# A minibinder for a Faecalibaculum rodentium terminase

The target was a terminase, or possibly one domain of it, from Faecalibaculum rodentium. The site on it combined a largely hydrophobic helical face with an adjoining loop and strands.

Target sequence: MKAKSKEFYKKRIIKDMTELGIYRPQFDQQIEQLAMTYYMRDLNLQQWEEADGFAQFIPYTNKAGATNISKHPGYLNNLQYGEQILKYLKSLGLTPTDAKKLNISLDTESDDFDDFVT

Starting binder, 65 residues: SPPLTPDEKELKESTEFSKIMAETMKDPKTKKRFTMAAEIAAKMLEEGLSVLEFAKILAEAEKAQ

Folding the sequences together gives this model.
């Protein structure tokens, strides 16, 4: 998977909020932070997939021969970004259904042509 | 009911995370990968298996693709 630009996320968030009738310029600072968080999440997903194929845990053997486990940094980071994204979405007044639609919209390969799909 | 073991907590968290990722990601390859991860984590949680075994099974499944 490949992360989009920060401007892609910002434009898509504004577009989706406008279609829902809830966009206001007073939200631009929060939208900017949300767009940054989505960008960081997807950049982490891209790097996580390239490095370790979405491995969620790292097994290792210590000097005593015991095998231990820890969360992969990519997994841990994405858990944290997901929590932060949820907080921003709630602060913008999005319902769970609207939040799901926004998340699907942000994970598209097409830039602007999705607007014309019927 | 007894409290969850550390492995059960991790498998439950992984199941929930992977389901959300599968639901919200549009890329078919990524969606399929997290759908598989959710199914395996949930099954291993149900069977009381370890996070170490989950990590091994997921790694082997990815090599097969």
């Amino acid at each position: 998977m490949k992360a989009k630009s920060k401007e892609f996320y910002k434009k898509r968030i504004i577009k989706d909020m406008t279609e829902l009738g809830i966009y206001r310029p007073q939200f631009d600072q929060q939208i900017e932070q949300l767009a940054m968080t989505y960008y960081m999440r997807d950049l982490n997903l891209q790097q996580w997939e390239e490095a370790d194929g979405f491995a969620q845990f790292i097994p290792y053997t210590n000097k005593a021969g015991a095998t231990n486990i820890s969360k992969h940094p990519g997994y841990l980071n994405n858990l944290q970004y997901g929590e932060q994204i949820l907080k921003y979405l709630k602060s913008l007044g999005l319902t769970p259904t609207d939040a799901k639609k926004l998340n699907i919209s942000l994970d598209t390969e097409s830039d602007d042509f999705d607007d014309f799909v019927t | 009911s007894p409290p969850l073991t550390p492995d059960e907590k991790e498998l439950k968290e992984s199941t929930e995370f992977s389901k959300i990722m599968a639901e919200t990601m549009k890329d078919p390859k990524t969606k399929k990968r997290f759908t598989m991860a959710a199914e395996i984590a949930a099954k291993m949680l149900e069977e009381g298996l370890s996070v170490l075994e989950f990590a091994k099974i997921l790694a082997e499944a990815e090599k097969a693709q």

All structures and outcomes here were computed, and no binding was measured.

Initially, the binder's helix 1 lay against the target's W48, Y75, N78 and L79, helix 2 covered the target's F54, and helix 3 met the target's F57, T67 and I69. Each variant was compared with the baseline, the best design up to that point.

## Helix 1 and its neighbouring helices

The first variant changed I to M at position 20 and L to Q at position 52, for a predicted gain. Neither residue at position 20 touched the target consistently. Binder Q52 kept its predecessor's packing on target I69 but not T67, and binder A55 began to touch target F57. Glutamine may suit a partly exposed edge, though neither substitution was tested alone. Both entered the baseline.

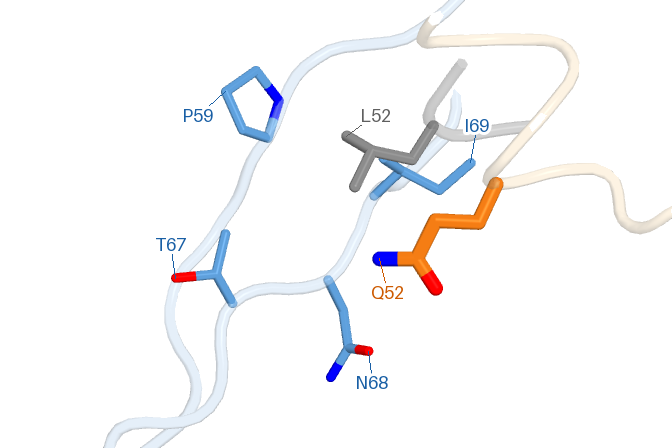
L to Q at position 52 beside target T67 and I69, with the old side chain gray, the new one orange and target residues blue. Only one of the repeated predictions is pictured each time, with dashes for its possible hydrogen bonds; some don't hold up in repeat predictions, and the text doesn't count them.

Changing F to R at position 17 together with S to K at position 18 brought a large predicted loss. Binder F17 had packed against target W48, Y75, N78 and L79, while binder S18 hydrogen-bonded to target Q56. The variant could not be placed reliably, plausibly because long, charged side chains fit poorly on this mostly nonpolar face.

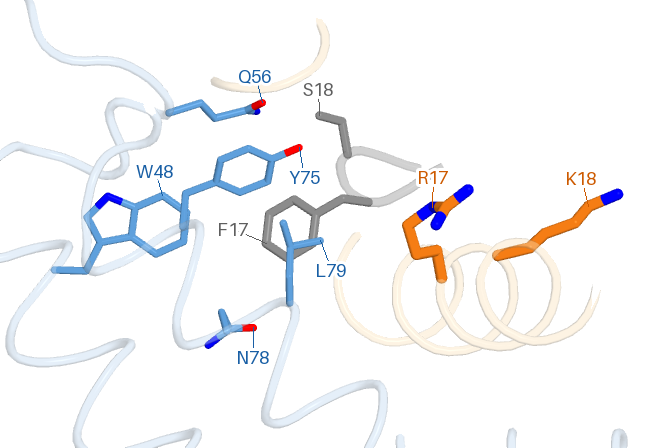
F to R at position 17 and S to K at position 18, overlaid on the earlier pose near target W48, Q56 and Y75.

With S to G at position 18 and R to Y at position 33, the predicted loss was large, and no dependable pose emerged. Glycine removed the hydroxyl that had bonded to target Q56, and it tends to destabilize helices. Tyrosine replaced an arginine that had hydrogen-bonded to the backbone of target G53. Either could have contributed.

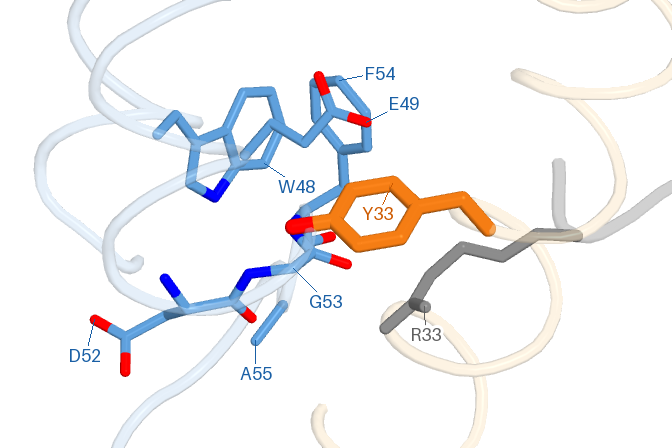
R to Y at position 33, overlaid on the earlier pose near target E49, G53 and F54.

Pairing F to I at position 17 with Q to G at position 52 produced a large predicted loss and left the binder's placement uncertain. Isoleucine is hydrophobic but lacks the broad ring that had spanned target W48 and Y75, and glycine offered no side chain to target I69.

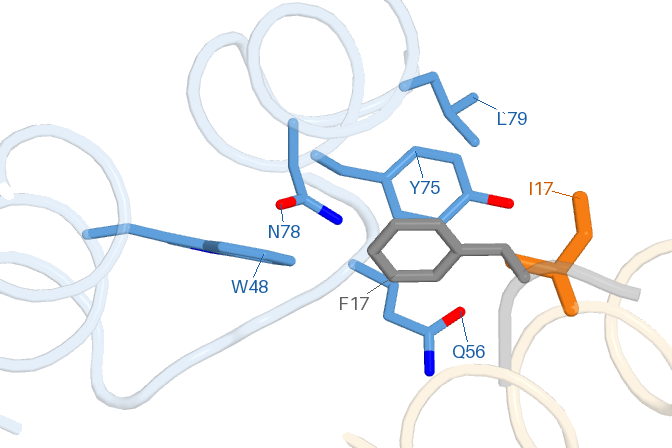
F to I at position 17, with target W48, Y75, N78 and L79.

A single substitution, E to K at position 13, led to a predicted loss. Binder E13 had formed a salt bridge with target K71 and packed on L79. The lysine instead put a positive charge near K71, so attraction probably became repulsion.

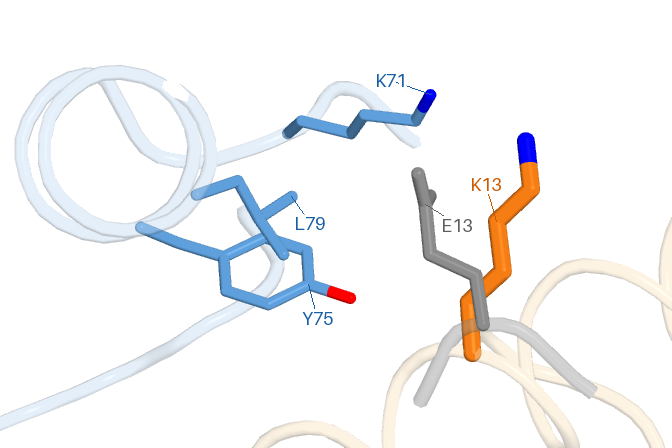
E to K at position 13, with target K71, Y75 and L79.

## The target's strands and the binder's rim

Substituting V to I at position 51 and A to L at position 55 resulted in a large predicted loss. Both positions packed on target F57 and I69 before and after, so the contacts offered no explanation. The extra bulk may have crowded an already close fit.

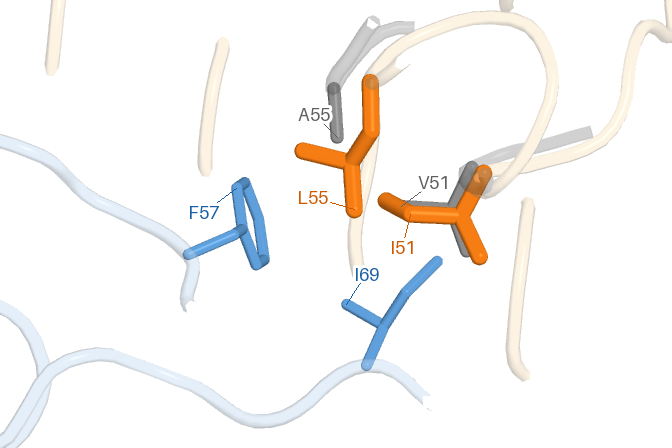
V to I at position 51 and A to L at position 55, with target F57 and I69.

E to M at position 10, combined with A to I at position 37, registered a predicted loss. Binder M10 packed on target F57 and K71 but could not keep the glutamate's salt bridge to K71. Position 37 only grazed target Q56 either way. The pose shifted, bringing binder R33 into a salt bridge with target E49 and separating binder A55 from target F57. The missing charge at position 10 was a plausible cause, though it was not isolated.

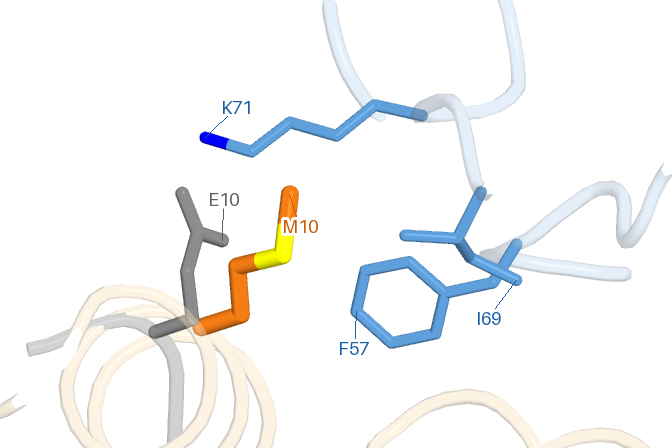
E to M at position 10, with target F57, I69 and K71.

The next variant carried T to L at position 24 and Q to L at position 52, and its predicted loss was large. Binder T24 had only brushed target D107, and binder Q52 had rested on target I69; afterwards, no pose was convincing. The starting design had accommodated L52, which cast some suspicion on position 24.

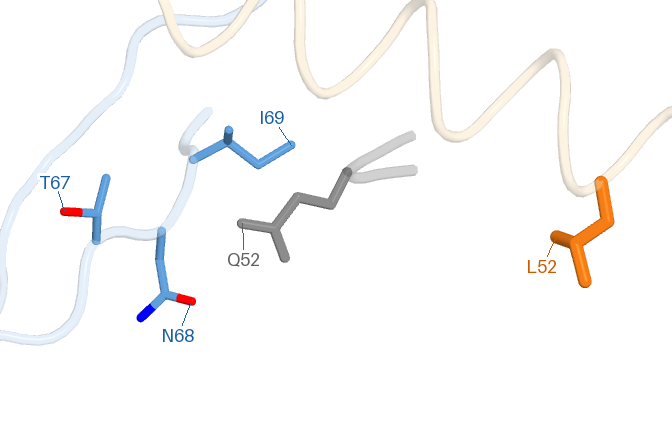
Q to L at position 52, overlaid on the earlier pose near target T67, N68 and I69.

Changing D to L at position 27 and F to L at position 54 also meant a large predicted loss, with no reliable placement. Binder D27 had made a backbone hydrogen bond with target E109, and binder F54 had packed on target F57. Disturbing the loop or removing the aromatic ring could each have mattered.

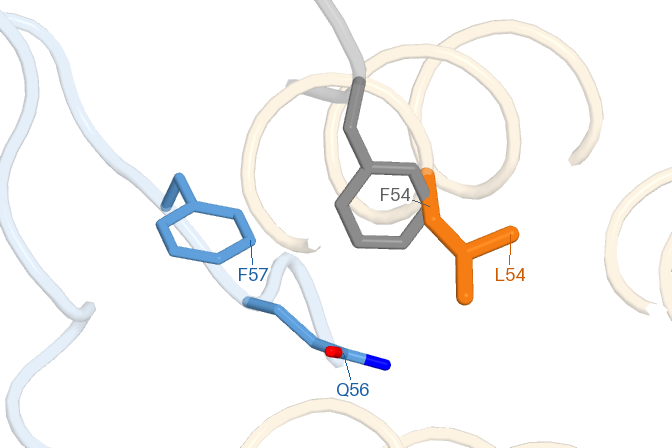
F to L at position 54, overlaid on the earlier pose near target Q56 and F57.

A to N at position 55 left predicted binding about the same. Alanine's packing on target F57 and I69 gave way to a hydrogen bond with the F57 backbone, and binder S14 gained contact with F57. The exchange seemed roughly even, and the baseline kept alanine.

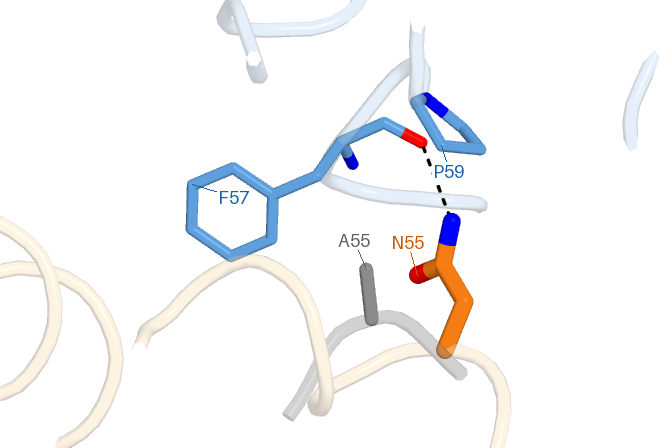
A to N at position 55 near target F57 and P59, with the old binder overlaid on the new pose.

## The binder's loop and the central face

K to F at position 26 yielded a predicted gain. Binder K26 had engaged D107, E109 and S110 in the target's acidic tail. The pose shifted, and the phenylalanine settled against target F8, Y9, R12 and Y38. Binder M20 now reached target G82 and L86, and binder M21 reached R41, while binder R33 lost its bond to target G53 and binder A55 drew back from F57. An aromatic cluster probably offered a firmer hold than the polar tail. This variant became the baseline.

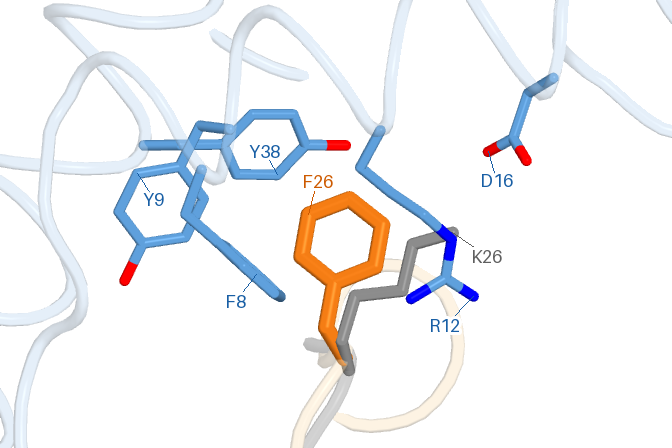
K to F at position 26 near target F8, Y9, R12 and Y38, with the old binder overlaid on the new pose.

Combining F to I at position 26 with A to Y at position 55 gave a large predicted loss. Binder I26 merely skimmed target Y9 and R12, and binder M20 lost target L86. Binder Y55 packed on target F57, P59 and I69, which alanine had hardly reached. Those added contacts may have been outweighed by the loosened loop, or may themselves have reflected crowding.

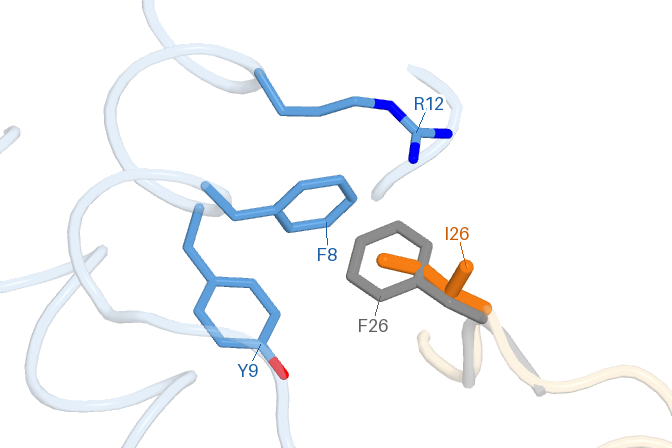
F to I at position 26 near target F8, Y9 and R12, with the old binder overlaid on the new pose.

S to Q at position 18 and L to A at position 58 together caused a large predicted loss. The binder adopted a different pose, in which Q18 packed on target Y75 and hydrogen-bonded to N78 instead of Q56. Binder A58 lost leucine's packing on Q56 too, suggesting that contacts around this target residue had helped set the orientation.

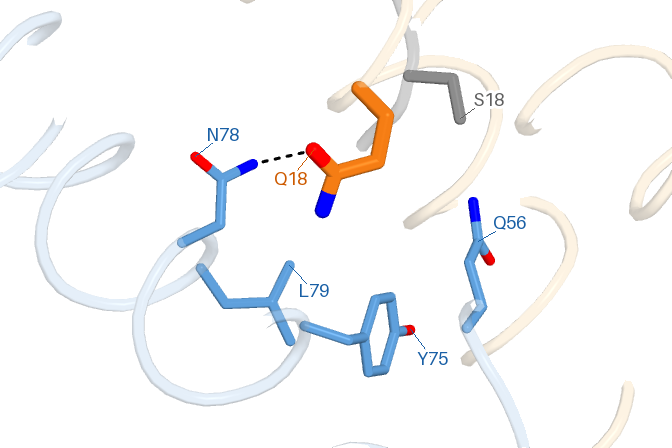
S to Q at position 18, with target Q56, Y75 and N78.

For F to A at position 17 with Q to N at position 52, the predicted loss was large. Binder A17 retained target Y75 and L79 but lost W48 and N78, and the shorter N52 scarcely reached target I69. Binder M21 moved from target R41 and L45 to Y75 and L79, and binder S18 let go of Q56. Helix 1 appeared to resettle into the space the ring had vacated.

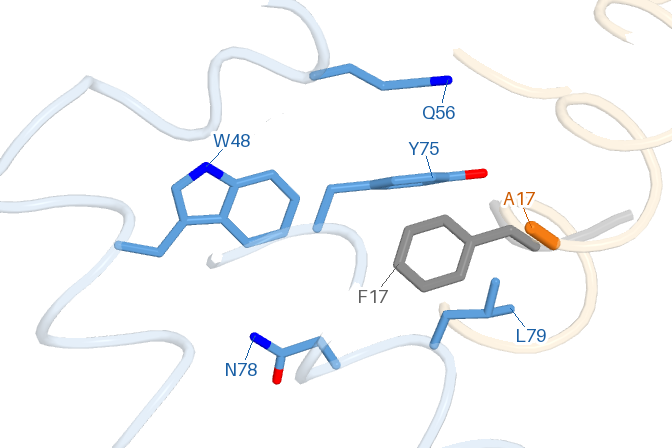
F to A at position 17, with target W48, Y75, N78 and L79.

## Around the target's L45 and F54

E to Q at position 62, alone, produced a large predicted loss. Binder E62 had only grazed target G53 and F54, and Q62 barely met target D52. Yet the pose shifted: binder E13 lost target K71, S14 lost Q56 and F17 lost W48, although helix 1 made other contacts. The local contacts did not explain so large an effect.

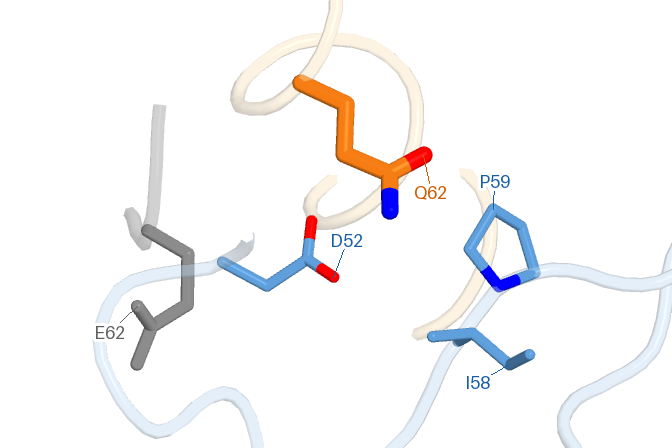
E to Q at position 62 near target D52, I58 and P59, with the old binder overlaid on the new pose.

Changing M to L at position 21 and F to W at position 26 ended in a large predicted loss and an unresolved pose. Binder M21 had lain on target R41 and L45, and binder F26 in the aromatic cluster. Branched leucine or the larger tryptophan may have fitted badly, but their effects could not be separated.

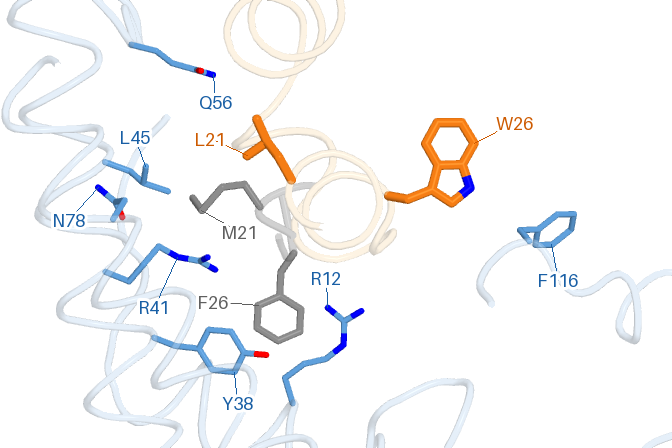
M to L at position 21 and F to W at position 26, overlaid on the earlier pose near target R12, Y38, R41 and L45.

R to F at position 33 made little predicted difference and was not kept. The phenylalanine preserved packing on target F54 but gave up arginine's salt bridge to E49, and binder E62 came close to that like-charged residue. The bridge thus seemed dispensable. This tolerance of a ring also hinted that glycine at position 18 had been the greater problem in the earlier tyrosine variant.

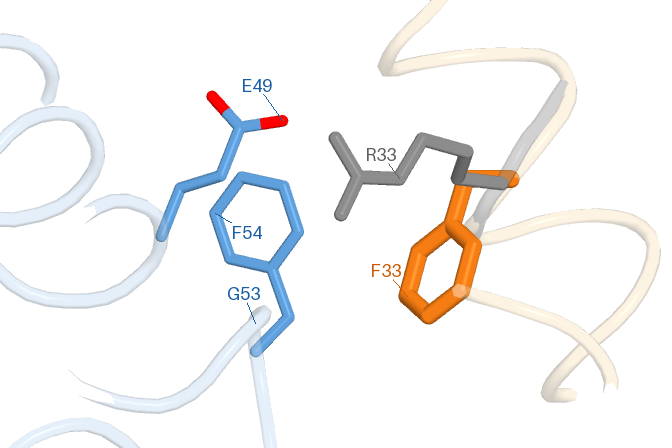
R to F at position 33, with target E49, G53 and F54.

With M to Y at position 25, a large predicted loss followed. Binder M25 had packed on target L45, whereas the tyrosine variant found no trustworthy pose. A rigid, hydroxyl-bearing ring probably could not fit where flexible methionine had.

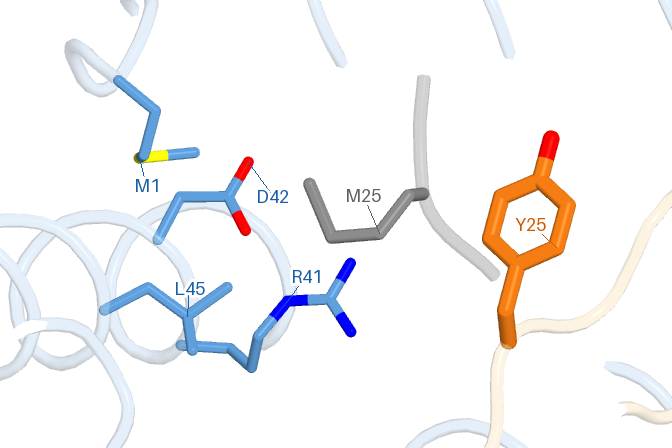
M to Y at position 25, overlaid on the earlier pose near target R41, D42 and L45.

## The assembled interface

The best design carried I to M at position 20, K to F at position 26 and L to Q at position 52. It showed a large predicted gain over the start and had a confidently modelled interface.

Final binder: SPPLTPDEKELKESTEFSKMMAETMFDPKTKKRFTMAAEIAAKMLEEGLSVQEFAKILAEAEKAQ

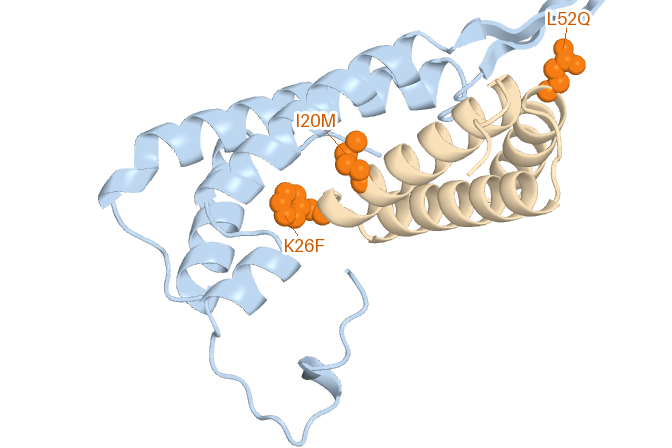
The final complex, with the target pale blue, the binder pale orange and the side chains that differ from the start as orange spheres.

The predictions favored phenylalanine at binder position 26, against target F8, Y9, R12 and Y38, and at position 17, against target W48, Y75 and L79. Between them, flexible methionines at binder positions 20, 21 and 25 covered target L86, R41 and L45. Glutamates at binder positions 10 and 13 complemented target K71, and the small, polar S14 and S18 bonded to target Q56. Binder F34 covered target F54, while binder V51, Q52 and F54 lined the strands bearing F57 and I69.

The predictions tolerated phenylalanine at position 33 and asparagine at position 55. On single-substitution evidence, they disfavored lysine at 13, tyrosine at 25 and glutamine in place of E62. Less certainly, because the substitutions came in pairs, they argued against replacing either key phenylalanine, altering S18 or adding bulk at positions 51 and 55.